Designing a minibinder against a flavodoxin-like protein

The target was a flavodoxin-like domain-containing protein from an Actinomycetota bacterium, possibly a single domain of a longer chain. Its sequence: MKVLILYESRFGNGKKLCEQLKELFISKGHDAETCSVLDTGPGKLPEADFYVFSAPTRMFMLAPAMKSFLKNFKPSKEGSKYALMTTYLNPQVKALANMEKLLKPKNMVKVTNGFTVKVLGTEGPMEDGYGQKLEEFADKIIEVL

The site consisted of several loops, adjoining strand residues and the start of a helix. The starting design was a helical minibinder of 77 residues that faced it with helices 1 and 3: SALARAQRQLALLERDMQVALEDFGREYPDLDVPRLQRIFAELKQGFERGELTVAEVARRFAAELKQAVDELDAARQ

In silico complex, binder last:
Amino acid sequence: MKVLILYESRFGNGKKLCEQLKELFISKGHDAETCSVLDTGPGKLPEADFYVFSAPTRMFMLAPAMKSFLKNFKPSKEGSKYALMTTYLNPQVKALANMEKLLKPKNMVKVTNGFTVKVLGTEGPMEDGYGQKLEEFADKIIEVL
Amino acid sequence: SALARAQRQLALLERDMQVALEDFGREYPDLDVPRLQRIFAELKQGFERGELTVAEVARRFAAELKQAVDELDAARQ
């Protein structure tokens, strides 16, 4: 099973989070790859069995590059499963719901609750305890691969 | 102190706003960034005068940004 982790990150928090998630999947016996949506359009993605989408919340909204990416995104196959992640500075976090709404017409299946993590500044660090929370998130995804 | 904590919170909010305007400005070339910056400056002055909390500055600015983005999305359809 191949997990594709698609992310938008400018200041490193989301990238670090997604690289850690990738290493968790690999350490647990699953193939995983990260891909920045700032570098790659939706038509050039490798095939995958499972998707994780990660983007920051910006002034309470989904970051706009991920919004644009998801408007044109199509999974490799119907019924593909996905999970969602966001980083936030301010607690009104709409990015997960925004991404889910954009993915609803793509004939995909959301699994597990979305992952949220507070960043303490634009460039970090992320809040204490996020690593354990991330491992639990990865484990829940593995249960349904 | 409470004031120092609020001032740190405002600084983080201003950074979030600046990053948001860069990100949204990249995806929406017609976004009136100077107008939105003036709106934030006015809200920041309201905080400095004790008229607004940081949470109120954040809420009001986010609403202005959302409205501006929604108008541009509607024009694209």

Every structure here, and every gain, loss or tie in binding, came from computation and not from experiment. A script chose the mutations, and each variant was made from the running best, initially the starting design. Mutated positions always refer to the binder.

The first variant was F24->I in helix 1, where the phenylalanine lay against target M61 and P64. Predicted binding was greatly diminished, and the mutation was dropped. Isoleucine kept the contact with P64 but lost M61, which suggested that a shorter, branched side chain could not span the two as the ring had.

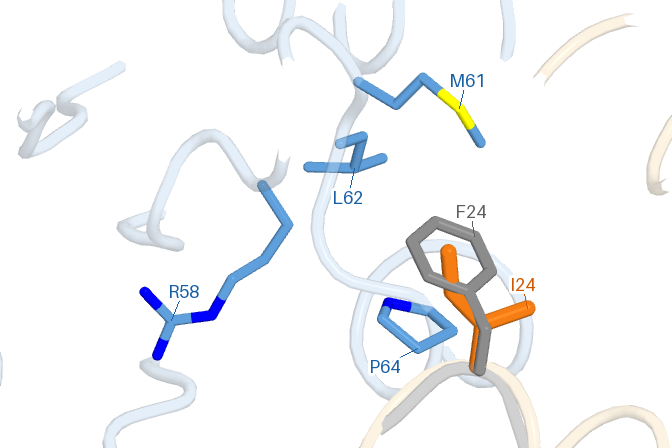
F24->I beside target R58, M61, L62 and P64, with the old side chain in gray, the new one in orange and target residues in blue. Only one of the repeated predictions is pictured each time, with dashes for its possible hydrogen bonds; the text counts only contacts that most of the models share.

R8->Q replaced a helix 1 arginine that had no consistent contact with the target. It left the design an equally good binder in the predictions and was not adopted. Glutamine stayed clear of the target too, so the lost charge apparently mattered little there.

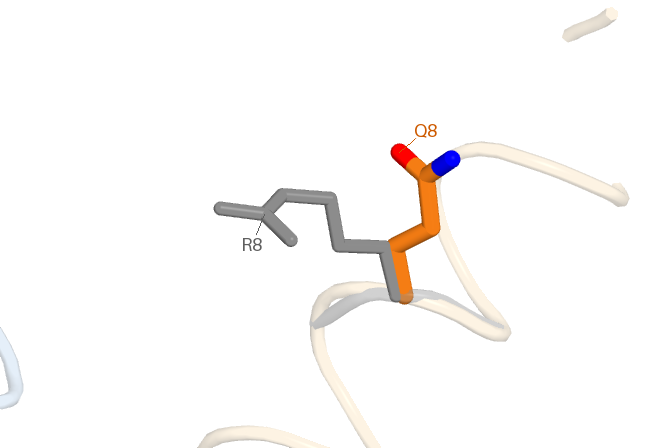
R8->Q, with the old binder overlaid on the new pose and no target residue near enough to draw.

K66->R changed a helix 3 lysine that rested on target M61. Versus the running best, this variant was predicted to bind about equally well, and lysine stayed. Arginine rested on M61 as well, probably because both residues offer a methionine a similar stretch of hydrocarbon below the charged tip.

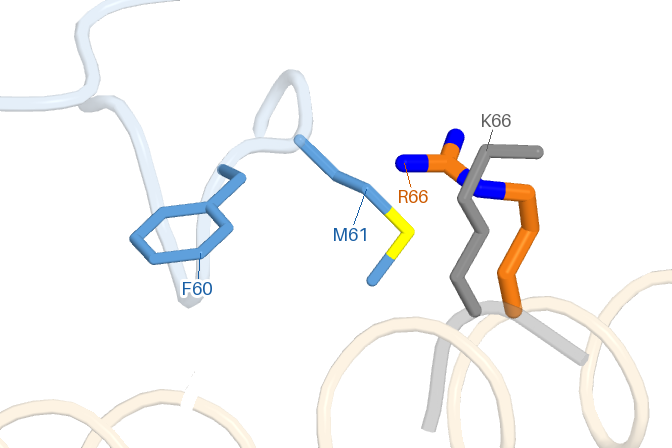
K66->R beside target F60 and M61.

L65->D altered the neighboring leucine, which contacted both target M59 and M61. Computed binding came out weaker than for the running best, and the mutation was discarded. Aspartate only grazed the two methionines, although binder M17 gained a contact with M59. A short, charged group was probably a poor partner for this nonpolar patch.

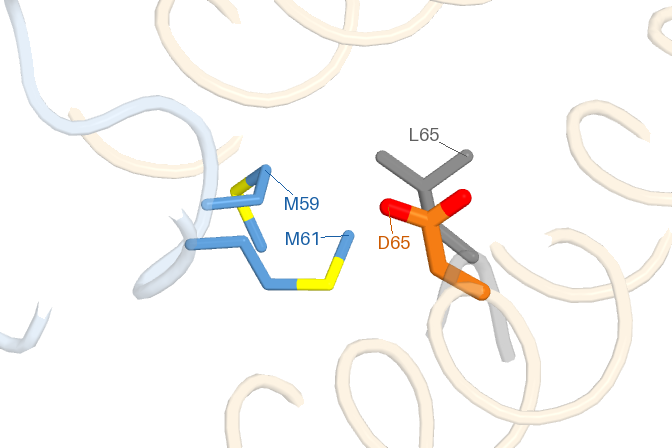
L65->D beside target M59 and M61.

D16->E lengthened a helix 1 aspartate that touched target M59 and L89 and hydrogen-bonded to N90. Carrying it, the modelled complex appeared more stable, and this variant became the running best. Glutamate kept all those contacts and added a hydrogen bond to the M59 backbone. The extra methylene seemingly let the side chain reach polar partners on two different target loops.

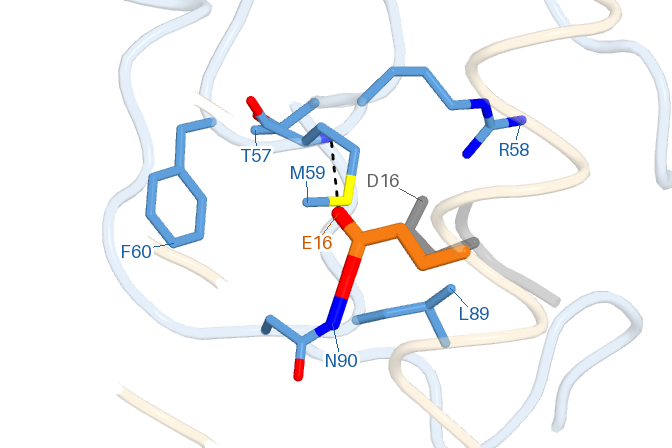
D16->E among target T57, R58, M59, F60, L89 and N90.

E16->F put an aromatic ring in place of that glutamate, with its bonds to target N90 and the M59 backbone. Predicted binding was diminished, so E16 remained. Phenylalanine lay against target L89, V119, G121 and T122, and binder L12 reached L89. The ring had left M59 and could form neither hydrogen bond, a loss that the new nonpolar contacts apparently did not repay.

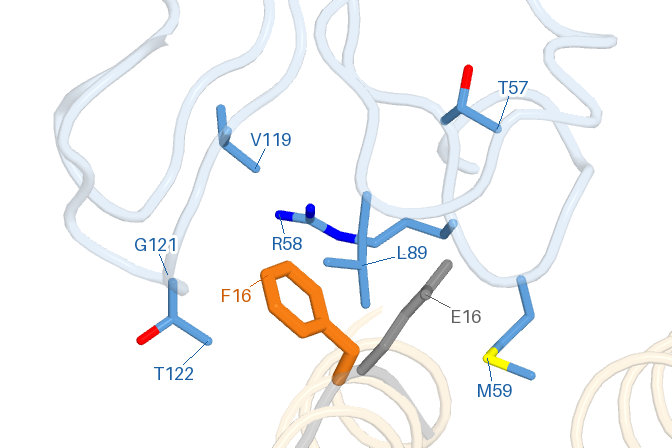
E16->F among target T57, R58, M59, L89, V119, G121 and T122.

F24->I was then tried with E16 present, again replacing the ring that spanned target M61 and P64. It left the design a much weaker binder by prediction and was rejected. Isoleucine once more touched only P64. Binder V19, A20 and E22 gained contacts with target T122, R58 and F11, respectively, while binder D23 lost P64 and A62 lost M59. The same result in both backgrounds pointed to the ring's reach to M61 as an important support.

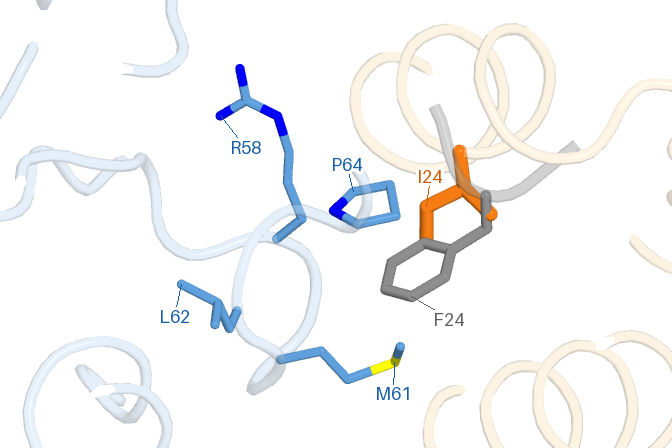
F24->I in the E16 background, beside target R58, M61, L62 and P64.

A62->Q enlarged a helix 3 alanine that sat against target M59 and F60. Versus the running best, the variant was the weaker binder in the calculations, and alanine was retained. Glutamine touched F60 but no longer M59. A small nonpolar side chain probably let the helix settle against this loop in a way that a longer, polar one did not.

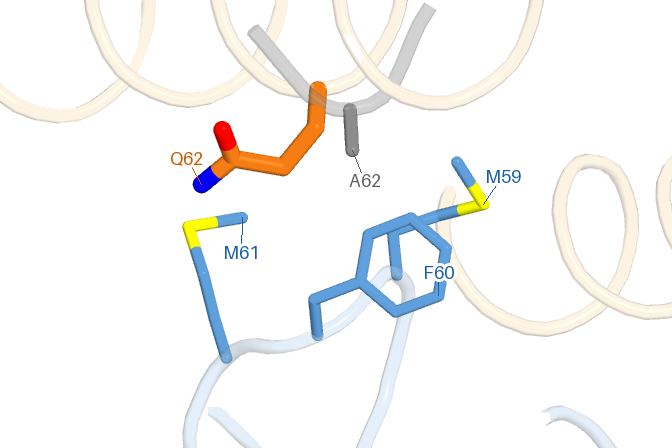
A62->Q beside target M59, F60 and M61.

R15->I replaced a helix 1 arginine that leaned on target T122. Predicted binding came out about equal to the running best, which stayed unchanged. Isoleucine hardly reached T122. Nearby, binder E22 gained a salt bridge with target R10 while binder R26 lost its contact with that residue. Either the T122 contact was worth little or these shifts offset its loss.

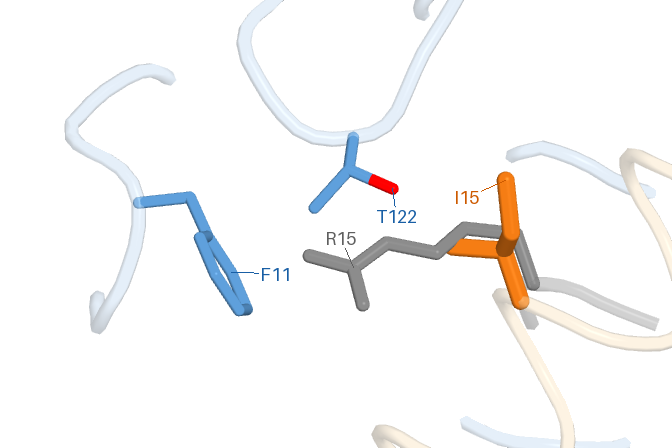
R15->I beside target F11 and T122.

E16->I exchanged the glutamate that bonded to target N90 and the M59 backbone for a branched hydrocarbon. The computed complex appeared far less stable, and the mutation was dropped. Isoleucine still touched M59 and L89 but made no hydrogen bonds, probably leaving polar target groups covered without a partner. The contacts did not explain why it fared even worse than phenylalanine.

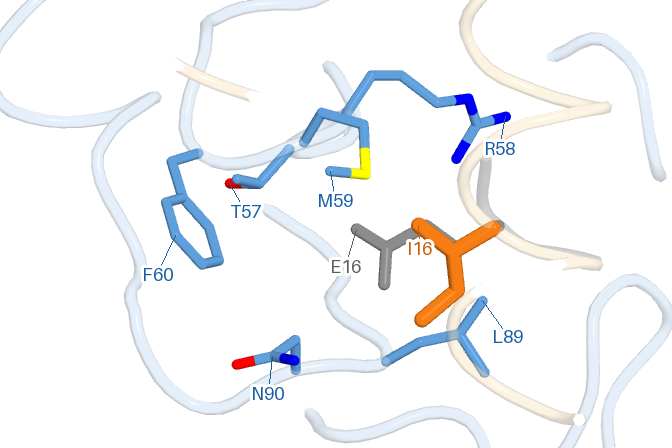
E16->I among target T57, R58, M59, F60, L89 and N90.

L65->H placed a polar ring where leucine lay across target M59 and M61. Binding was predicted to be diminished, and leucine stayed. Histidine contacted only M61, and binder A62 also lost M59, though binder A20 picked up target R58. As with aspartate, poorer coverage of M59 from this position was a likely cause.

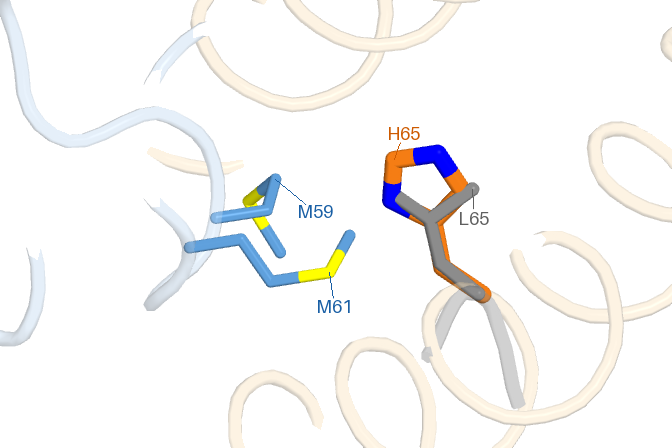
L65->H beside target M59 and M61.

E27->F changed a helix 1 glutamate that, in the running best, touched target P64 and A65 at the start of a helix. It left the design a weaker predicted binder and was not kept. Phenylalanine retained both contacts and added target S68, so lost contacts could not account for the result. The ring may have been too bulky to sit comfortably there.

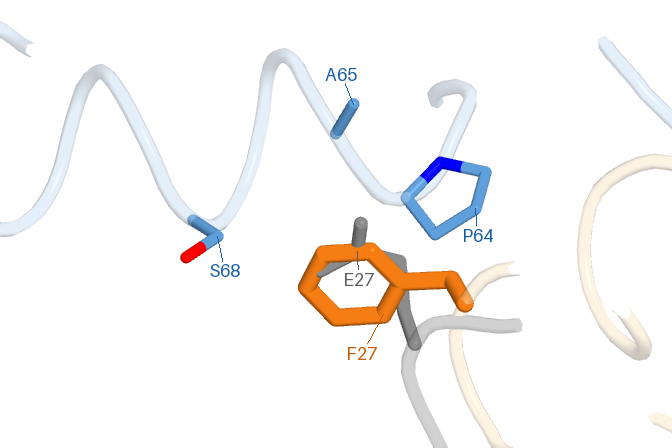
E27->F beside target P64, A65 and S68.

L65->V shortened the leucine on target M59 and M61 while keeping it nonpolar. Versus the running best, this variant was expected to be the weaker binder, and it was set aside. Valine reached M61 alone. All three replacements at this position had loosened or lost the M59 contact, suggesting that leucine's length and shape mattered as well as its hydrophobicity.

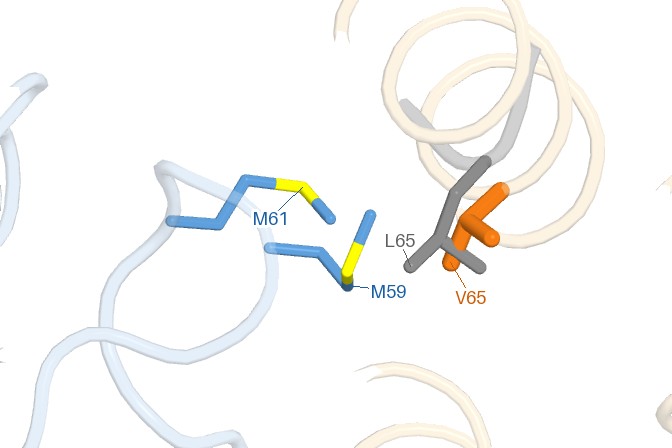
L65->V beside target M59 and M61.

E16->T offered a short side chain with a hydroxyl in place of the glutamate bonded to target N90 and the M59 backbone. Modelled binding came out weaker than for the running best, which kept E16. Threonine touched M59 and L89, and binder L12 gained L89, but both hydrogen bonds were gone. The hydroxyl was probably held too close to the helix to reach either partner.

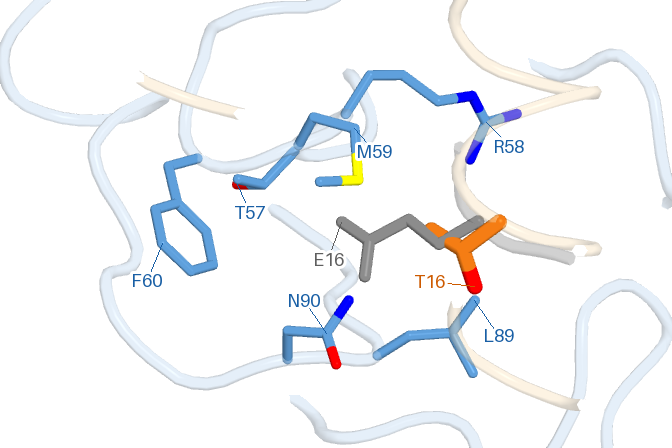
E16->T among target T57, R58, M59, F60, L89 and N90.

E16->Y replaced the same glutamate, and its links to target M59, L89 and N90, with a long aromatic residue bearing a hydroxyl. The predicted complex appeared less stable, and the mutation was rejected. Tyrosine hydrogen-bonded to the backbone of target T57 and lay against R58, M59 and L89, while binder A20 gained R58. A hydrogen bond to a different partner apparently could not substitute for those of glutamate.

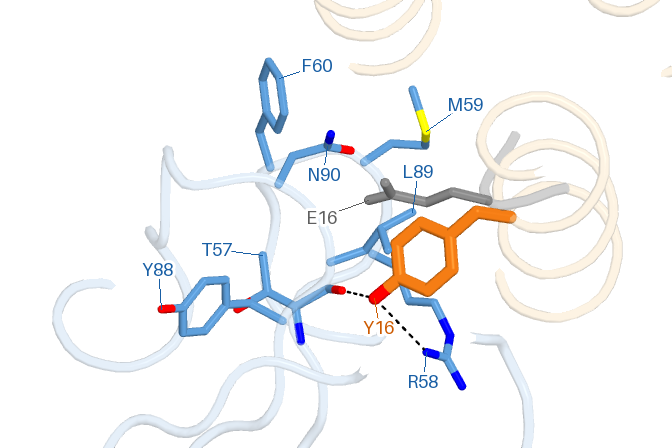
E16->Y among target T57, R58, M59, F60, Y88, L89 and N90.

E27->V put a small branched residue where glutamate touched target P64 and A65. Predicted binding was enhanced, and the variant became the running best, now carrying E16 and V27. Valine contacted only P64. Elsewhere, binder V19 gained target T122, binder E22 formed a contact and salt bridge with target R10, and binder R26 lost its contact with R10. Given the phenylalanine result, removing the charge seemed insufficient by itself. A compact nonpolar group may have suited the proline and let helix 1 seat better.

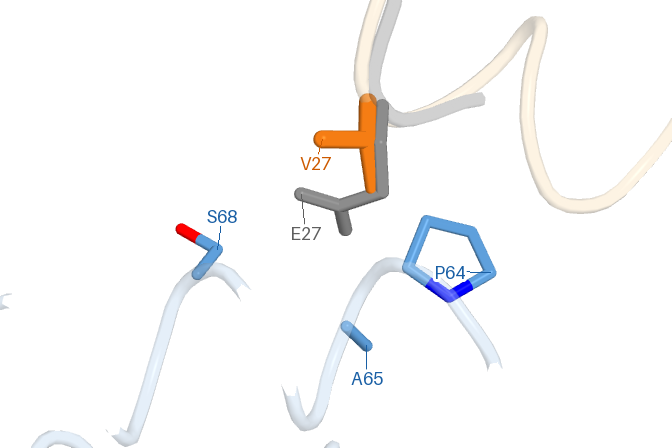
E27->V beside target P64, A65 and S68.

L13->N made a polar residue of a helix 1 leucine that touched target M59. It left the design an equally good binder by computation and was not carried forward. Asparagine gave up M59 and hydrogen-bonded to target N90, while binder A58 lost its contact with target F60. The new bond may have roughly balanced the lost nonpolar contacts.

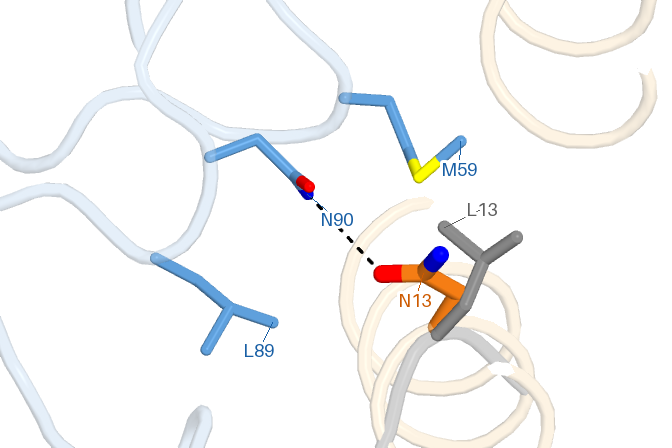
L13->N beside target M59, L89 and N90.

E16->N substituted a shorter, neutral amide for the glutamate, which by then had a backbone hydrogen bond with target T122 in addition to its contacts with M59, L89 and N90. Versus the running best, the variant was predicted to be the weaker binder and was dropped. Asparagine touched only L89, and binder V19 and E22 lost close contact with target T122 and R10, respectively. Since the similarly sized aspartate had bonded to N90, the carboxylate probably mattered along with length.

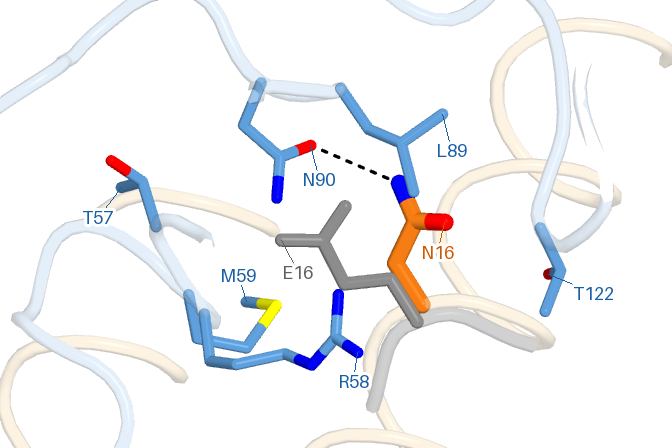
E16->N among target T57, R58, M59, L89, N90 and T122.

The best design overall carried D16->E/E27->V. It was predicted to bind far better than the starting design, and its interface was modelled with confidence. Its sequence: SALARAQRQLALLEREMQVALEDFGRVYPDLDVPRLQRIFAELKQGFERGELTVAEVARRFAAELKQAVDELDAARQ

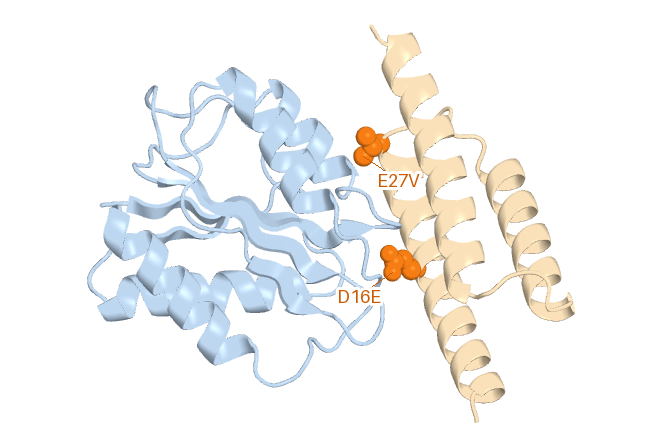
The whole final complex, with the target in pale blue, the binder in pale orange and the side chains that differ from the start as orange spheres.

The predictions favored a binder that covered the target's nonpolar M59, F60, M61 and P64 with closely fitting side chains. That meant phenylalanine at binder position 24 to span M61 and P64, leucine at 65 to reach both methionines, a small alanine at 62 against M59 and F60, and a compact valine at 27 on P64. Beside this patch they favored glutamate at 16, long enough to hydrogen-bond to both target N90 and the M59 backbone.

Binder E22 and D23 formed modelled salt bridges with target R10, D23 also with R58, and binder D73 with K67 and K71, but these positions were never mutated and their value remained untested. Positions 8, 13, 15 and 66 each tolerated the one replacement tried. The changes to avoid, by these predictions, were above all isoleucine at 16 or 24, followed by aromatic or short polar replacements for E16, a shorter or polar residue at 65, and bulkier residues such as glutamine at 62 or phenylalanine at 27.